Designing a minibinder against a YdhG-like protein

A tyrosine on a strand, accompanied by a methionine and several lysine-bearing loops, marks the binding site on this target, a YdhG-like domain-containing protein from the Terrabacteria group. All structures and binding outcomes described here came from computer prediction, not measurement.

Target sequence: MEKYNSFEEYIKPQSQRGREMLIELRSLILEAAPNVIESMGYGSPAFDLIPNAKLNDKIMLGGFKNHVSFYPHKDTIKVFKEELIPYKVLESTIQFSYKKDIPKDLVKRMVIHRFNKVNQK

Starting binder: DEAFVRRMGRIIQRMDFPGKVRAYRIIEARVEELQAAIRRLGNADGARRRRLLRQLDLAQDLDAMASFIVMTDAGERQDAELDAQ

The 85-residue binder met the target mainly through its third helix, with support from its second. Each trial mutated the running best.

Trial 1 changed aspartate 61 to glutamate, glutamate 76 to serine and leucine 82 to glutamate, all on the third helix. Asp61 had formed a salt bridge with target Lys54 and a hydrogen bond to the Asn56 backbone, while Glu76 lay against target Phe64 and Leu82 against Asn66. Predicted binding was enhanced, and this became the running best. Glu61 gave up the salt bridge but bonded to the backbones of both Leu55 and Asn56, and the other two positions loosened their contacts. The longer reach at 61 may have helped, though it was not tested alone.

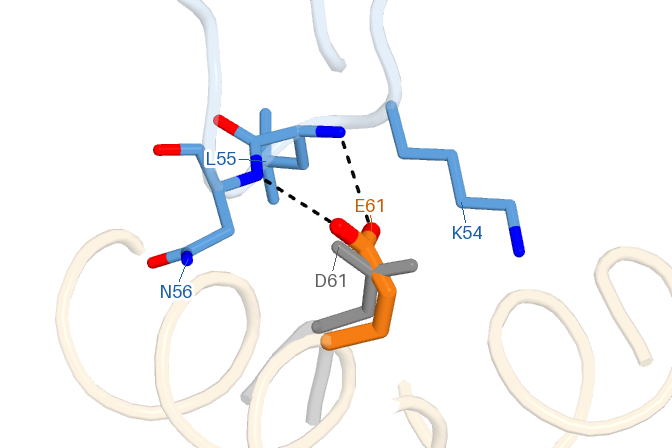
Aspartate 61 to glutamate beside target Lys54, Leu55 and Asn56, with the old side chain gray, the new one orange and target residues blue. Here and below, any dashes link polar atoms that lie close in one sampled model; a bond that most other predictions lack is treated as absent in the text.

Trial 2 changed serine 76 to arginine and glutamine 78 to serine. Ser76 had only grazed target Phe64; Gln78 had rested on His67, Lys88 and Gln95, hydrogen-bonding to Lys88. Carrying both, the binder improved in predicted binding and became the running best. Arg76 lay against Phe64, and Ser78 bonded to Lys88 and Gln95. Binder Glu81 and Glu82 gained salt bridges to target Lys88 and Lys99, suggesting a better fit at this end of the helix.

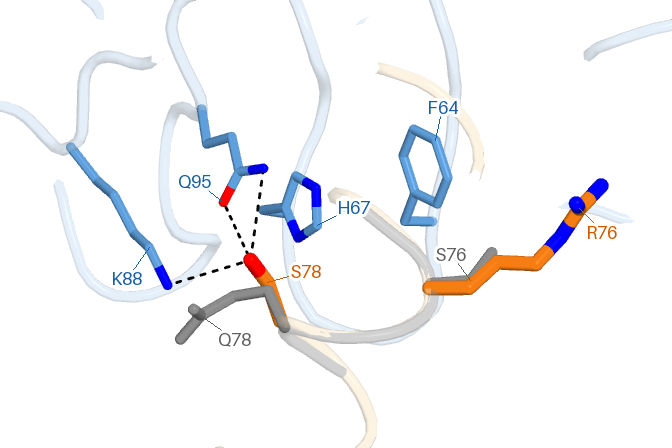
Glutamine 78 to serine and serine 76 to arginine, with target Phe64, His67, Lys88 and Gln95.

Trial 3 changed valine 5 to arginine and glutamate 61 to tyrosine. Val5, on the first helix, had brushed target Tyr42, and Glu61 had held the Leu55 and Asn56 backbone. The pair was judged probably a worse binder. Arg5 made no steady contact, and Tyr61 only skimmed Tyr42. A bulky ring probably could not replace a carboxylate at that loop, and binder Asp63 also lost its salt bridge to target Lys74.

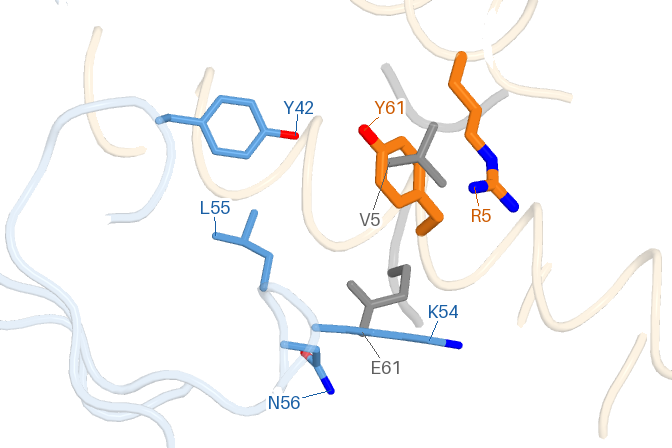
Glutamate 61 to tyrosine and valine 5 to arginine, with target Tyr42, Lys54, Leu55 and Asn56.

Trial 4 changed glutamate 28 to isoleucine, serine 67 to glutamine and alanine 74 to methionine. Glu28, on the second helix, had paired with target Lys74, close to the like-charged Glu91. Ser67 had bonded to target Ser92, and Ala74 had grazed Leu90 and Gln95. Against the running best, the prediction was far worse. Gln67 kept its bond and Met74 leaned on Leu90, but Ile28 lost contact. Binder Tyr24 also lost its bond to Lys74, and Arg25 its bridge to Glu91, so disruption of this polar network plausibly outweighed the added packing.

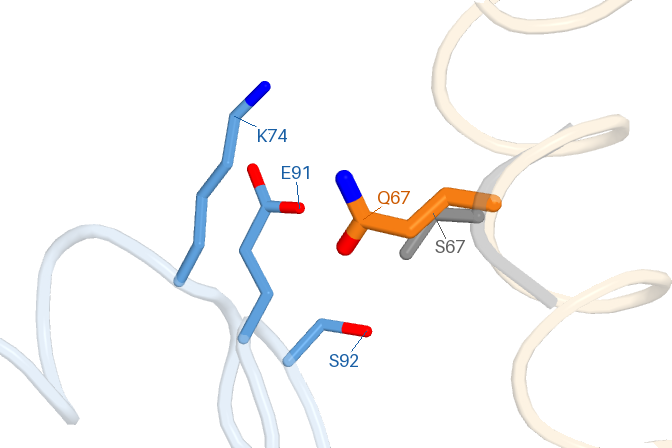
Serine 67 to glutamine, with target Lys74, Glu91 and Ser92.

Trial 5 changed alanine 64 to leucine, methionine 65 to glutamine and aspartate 79 to glutamate. Ala64 had sat against target Leu55 and Asn56, and Met65 against Tyr42. Asp79 had touched target Phe64 and hydrogen-bonded to the Lys65 and Asn66 backbone and the Asn66 and His67 side chains. Following these mutations, the binder was predicted to bind far more weakly. No reliable bound arrangement emerged, so crowding at 64 or 79 and lost hydrophobic contact at 65 remained guesses.

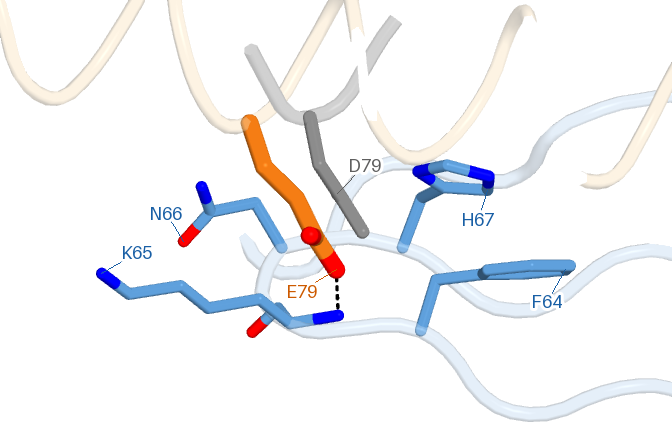
Aspartate 79 to glutamate, with target Phe64, Lys65, Asn66 and His67.

Trial 6 changed serine 78 to glutamine and aspartate 79 to glutamate. Ser78 had bonded to target Lys88 and Gln95, and Asp79 to the loop around Asn66. Predicted binding was diminished. Gln78 bonded only to Gln95, and Glu79 kept the backbone bonds but lost the one to the Asn66 side chain. The bridge from binder Glu81 to Lys88 also disappeared. Shorter side chains seemed to fit this spot better.

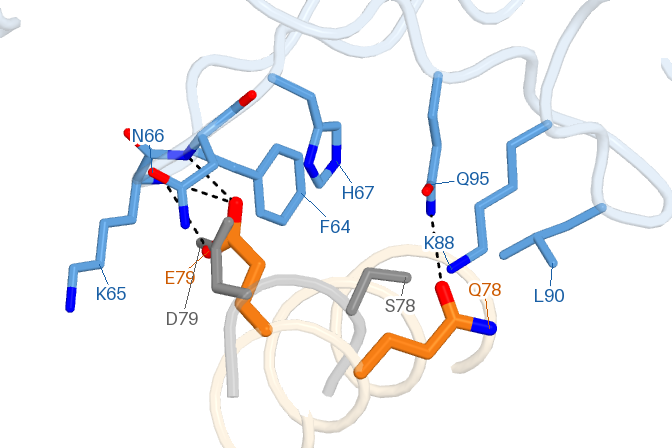
Aspartate 79 to glutamate and serine 78 to glutamine, with target Phe64 through His67, Lys88, Leu90 and Gln95.

Trial 7 changed glutamate 61 to serine, alanine 74 to lysine and aspartate 79 to valine. Both acids had bonded to target loop backbones, while Ala74 had lightly touched Leu90 and Gln95. With these mutations, the binder was severely impaired in predicted binding. It could not be placed with confidence. Removing both carboxylates was a plausible cause, but the lysine may also have contributed.

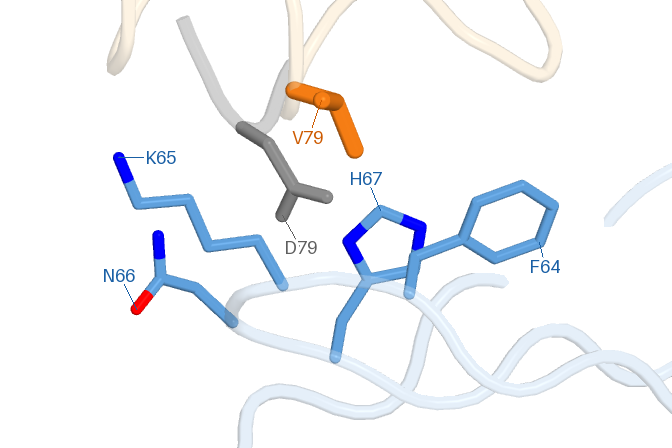
Aspartate 79 to valine, with target Phe64, Lys65, Asn66 and His67.

Trial 8 changed aspartate 63 to glutamine, alanine 74 to glutamine and glycine 75 to lysine. Asp63 had paired with target Lys74. Binder Ala74 and Gly75 had both grazed target Gln95, the former also near Leu90 and the latter near Phe64 and His67. The model marked this as probably a far worse binder. Again there was no dependable complex to inspect. Glutamine cannot form a salt bridge, and the larger residues may have lacked room.

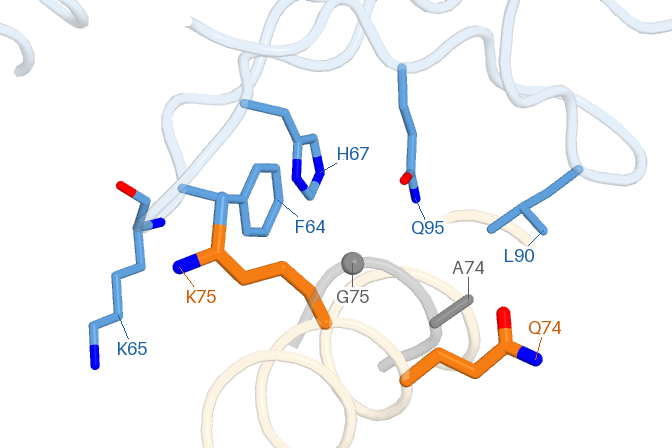
Glycine 75 to lysine and alanine 74 to glutamine, with target Phe64, Lys65, His67, Leu90 and Gln95.

Trial 9 changed phenylalanine 68 to histidine and glutamate 81 to tyrosine. Phe68 had nestled among target Tyr42, Ser44, Met60 and Tyr71, and Glu81 had paired with Lys88. The computed result fell far below the running best. His68 bonded to Ser44 and still touched Met60 and Tyr71, but left Tyr42; Tyr81 had no steady partner. A smaller, polar ring probably suited this hydrophobic patch poorly, though the lost salt bridge could share the blame.

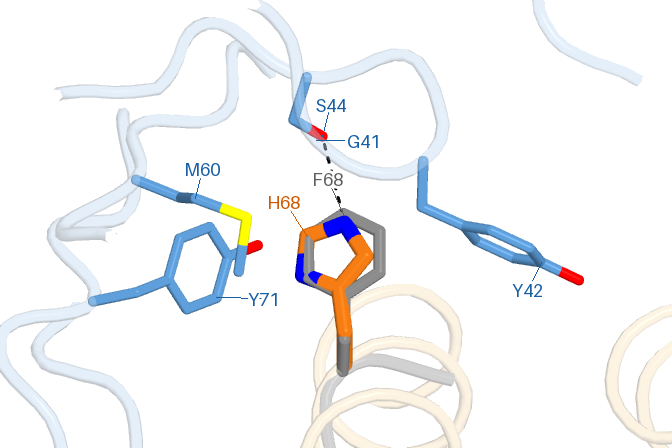
Phenylalanine 68 to histidine, with target Gly41, Tyr42, Ser44, Met60 and Tyr71.

Trial 10 changed tyrosine 24 to histidine and aspartate 57 to asparagine. Tyr24, on the second helix, had hydrogen-bonded to target Lys74 and Glu91, while Asp57 had only slight contact with Lys54. Afterward, the binder was expected to bind more weakly. Asn57 remained marginal, and His24 made no steady contact, perhaps being too short. Binder Glu61 lost its backbone bonds and Asp63 its salt bridge, suggesting a wider shift.

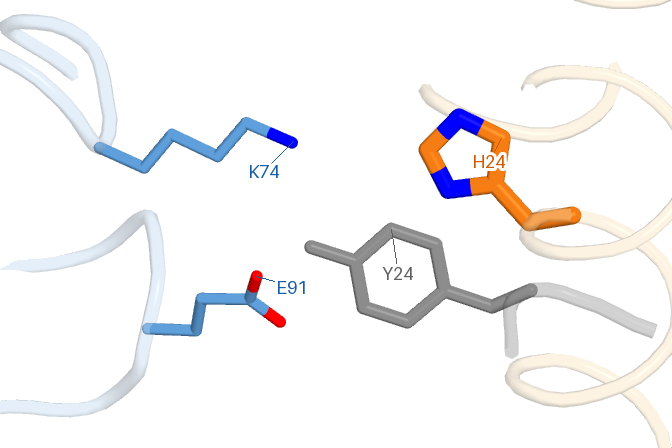
Tyrosine 24 to histidine, with target Lys74 and Glu91.

Trial 11 changed glycine 75 to valine and aspartate 79 to tryptophan. Gly75 had skimmed target Phe64, His67 and Gln95, and Asp79 had gripped the Lys65 and Asn66 backbone. Predicted binding was greatly diminished. Val75 pressed against His67 and Gln95, and Trp79 bonded to both, but the backbone bonds vanished, as did those of binder Ser78. Added bulk apparently did not make up for the displaced polar contacts.

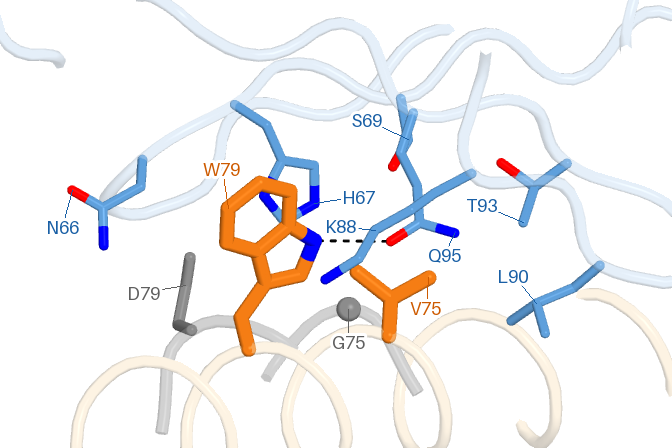
Aspartate 79 to tryptophan and glycine 75 to valine, with target Asn66, His67, Ser69, Lys88, Leu90, Thr93 and Gln95.

Trial 12 changed aspartate 16 to asparagine and methionine 71 to glutamate. Asp16, in a binder loop, had no steady target contact; Met71 had lain against target Tyr71, Leu90, Ser92 and Thr93. Carrying this pair, the binder improved in predicted binding and became the running best. Asn16 still made no steady contact. Glu71 bonded to the backbone of target Glu91, Ser92 and Thr93 and to the Thr93 side chain. Loop backbone amides can cradle a carboxylate, which probably outweighed repulsion from Glu91, although the two mutations were never separated.

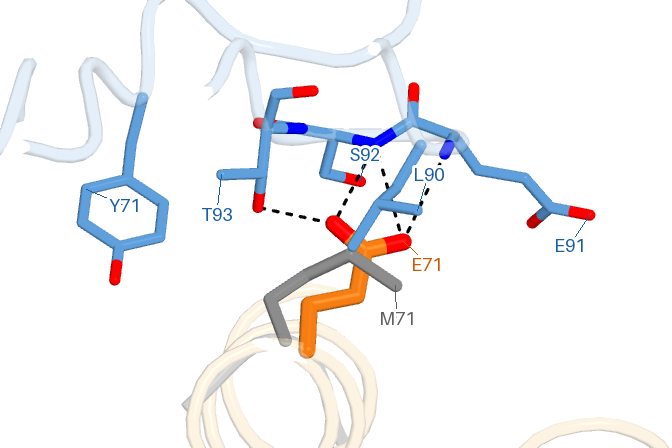
Methionine 71 to glutamate, with target Tyr71, Leu90, Glu91, Ser92 and Thr93.

Trial 13 changed phenylalanine 68 to valine and aspartate 79 to glutamate. Phe68 had covered target Tyr42, Met60 and Tyr71, and Asp79 had bonded along Lys65, Asn66 and His67. This was assessed as probably a much worse binder. Val68 reached only Tyr71, and Glu79 lost the bonds to the Lys65 backbone and Asn66 side chain. Binder Glu82 also parted from target Lys99. An underfilled hydrophobic patch likely compounded a poorer fit at the loop.

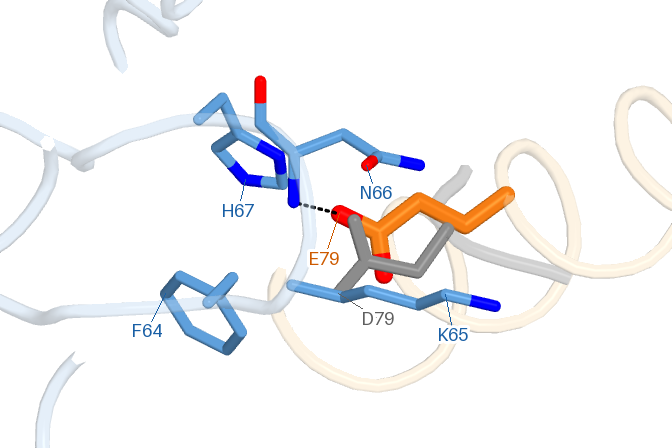
Aspartate 79 to glutamate, with target Phe64, Lys65, Asn66 and His67.

Trial 14 changed glutamine 13 to arginine on the first helix and alanine 37 to glutamine on the second. Neither old residue had steadily touched the target. Against the running best, the prediction was about equivalent. Arg13 reached target Tyr42 without evident benefit, and Gln37 found no partner.

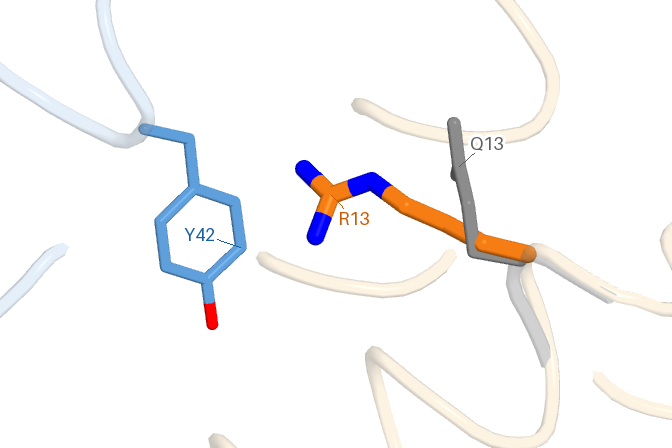
Glutamine 13 to arginine, with target Tyr42.

Trial 15 changed glutamine 13 to arginine and leucine 53 to glutamate, the latter on the third helix. Both had lacked steady target contacts. Following these mutations, the binder was predicted to bind about as strongly as before. Arg13 again lay on target Tyr42, and Glu53 stayed free. Binder Asp57 lost a salt bridge to target Lys54, which suggested that this pairing was dispensable.

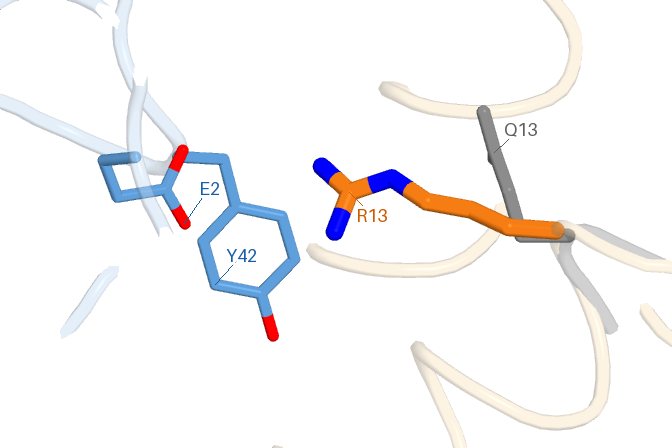
Glutamine 13 to arginine, with target Glu2 and Tyr42.

Trial 16 changed glutamine 13 to arginine and glycine 19 to alanine, the latter on the second helix. Neither had held a steady contact. Predicted binding was roughly preserved. Arg13 only brushed target Tyr42 and Ala19 had no partner, consistent with both positions being peripheral.

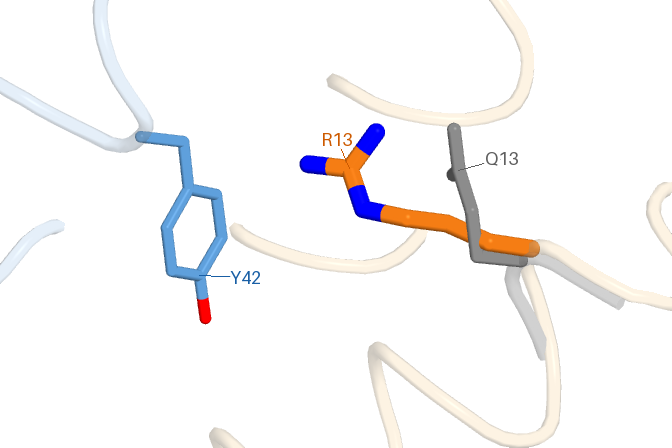
Glutamine 13 to arginine beside target Tyr42.

The overall best was the design from trial 12, predicted to bind far better than the start and with a confidently modelled interface. It carried Asn16, Glu61, Glu71, Arg76, Ser78 and Glu82.

Final binder: DEAFVRRMGRIIQRMNFPGKVRAYRIIEARVEELQAAIRRLGNADGARRRRLLRQLDLAQELDAMASFIVETDAGRRSDAEEDAQ

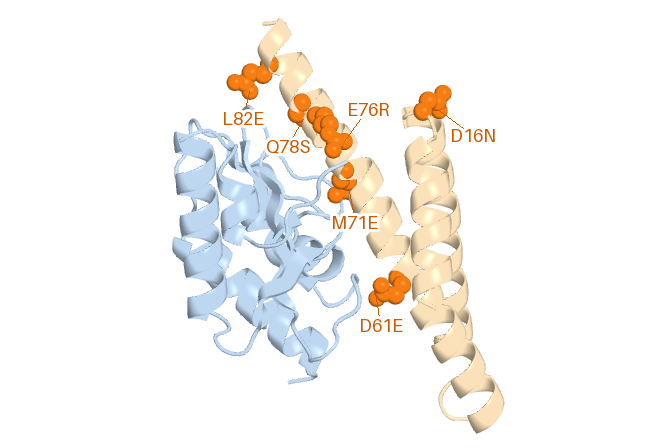
The whole final complex, with the target pale blue, the binder pale orange and side chains that differ from the start as orange spheres.

The predictions favor a helix that offers carboxylates to the backbone of the target's loops: binder Glu61 at Leu55 and Asn56, Glu71 at Glu91 through Thr93, and the shorter Asp79 at Lys65 and Asn66. They also favor a large hydrophobic ring, binder Phe68, over target Tyr42, Met60 and Tyr71. Support comes from binder Tyr24, Arg25, Glu28 and Asp63 around target Lys74 and Glu91, and from Arg76 on target Phe64, Ser78 at Lys88 and Gln95, and Glu82 at Lys99.

Since mutations always came in groups, the cautions are inferences. The predictions favor keeping binder positions 64, 74 and 75 small, and disfavor replacing Asp79 even with glutamate, shrinking Phe68 or making it polar, and trading hydrogen bonds and salt bridges for bulk.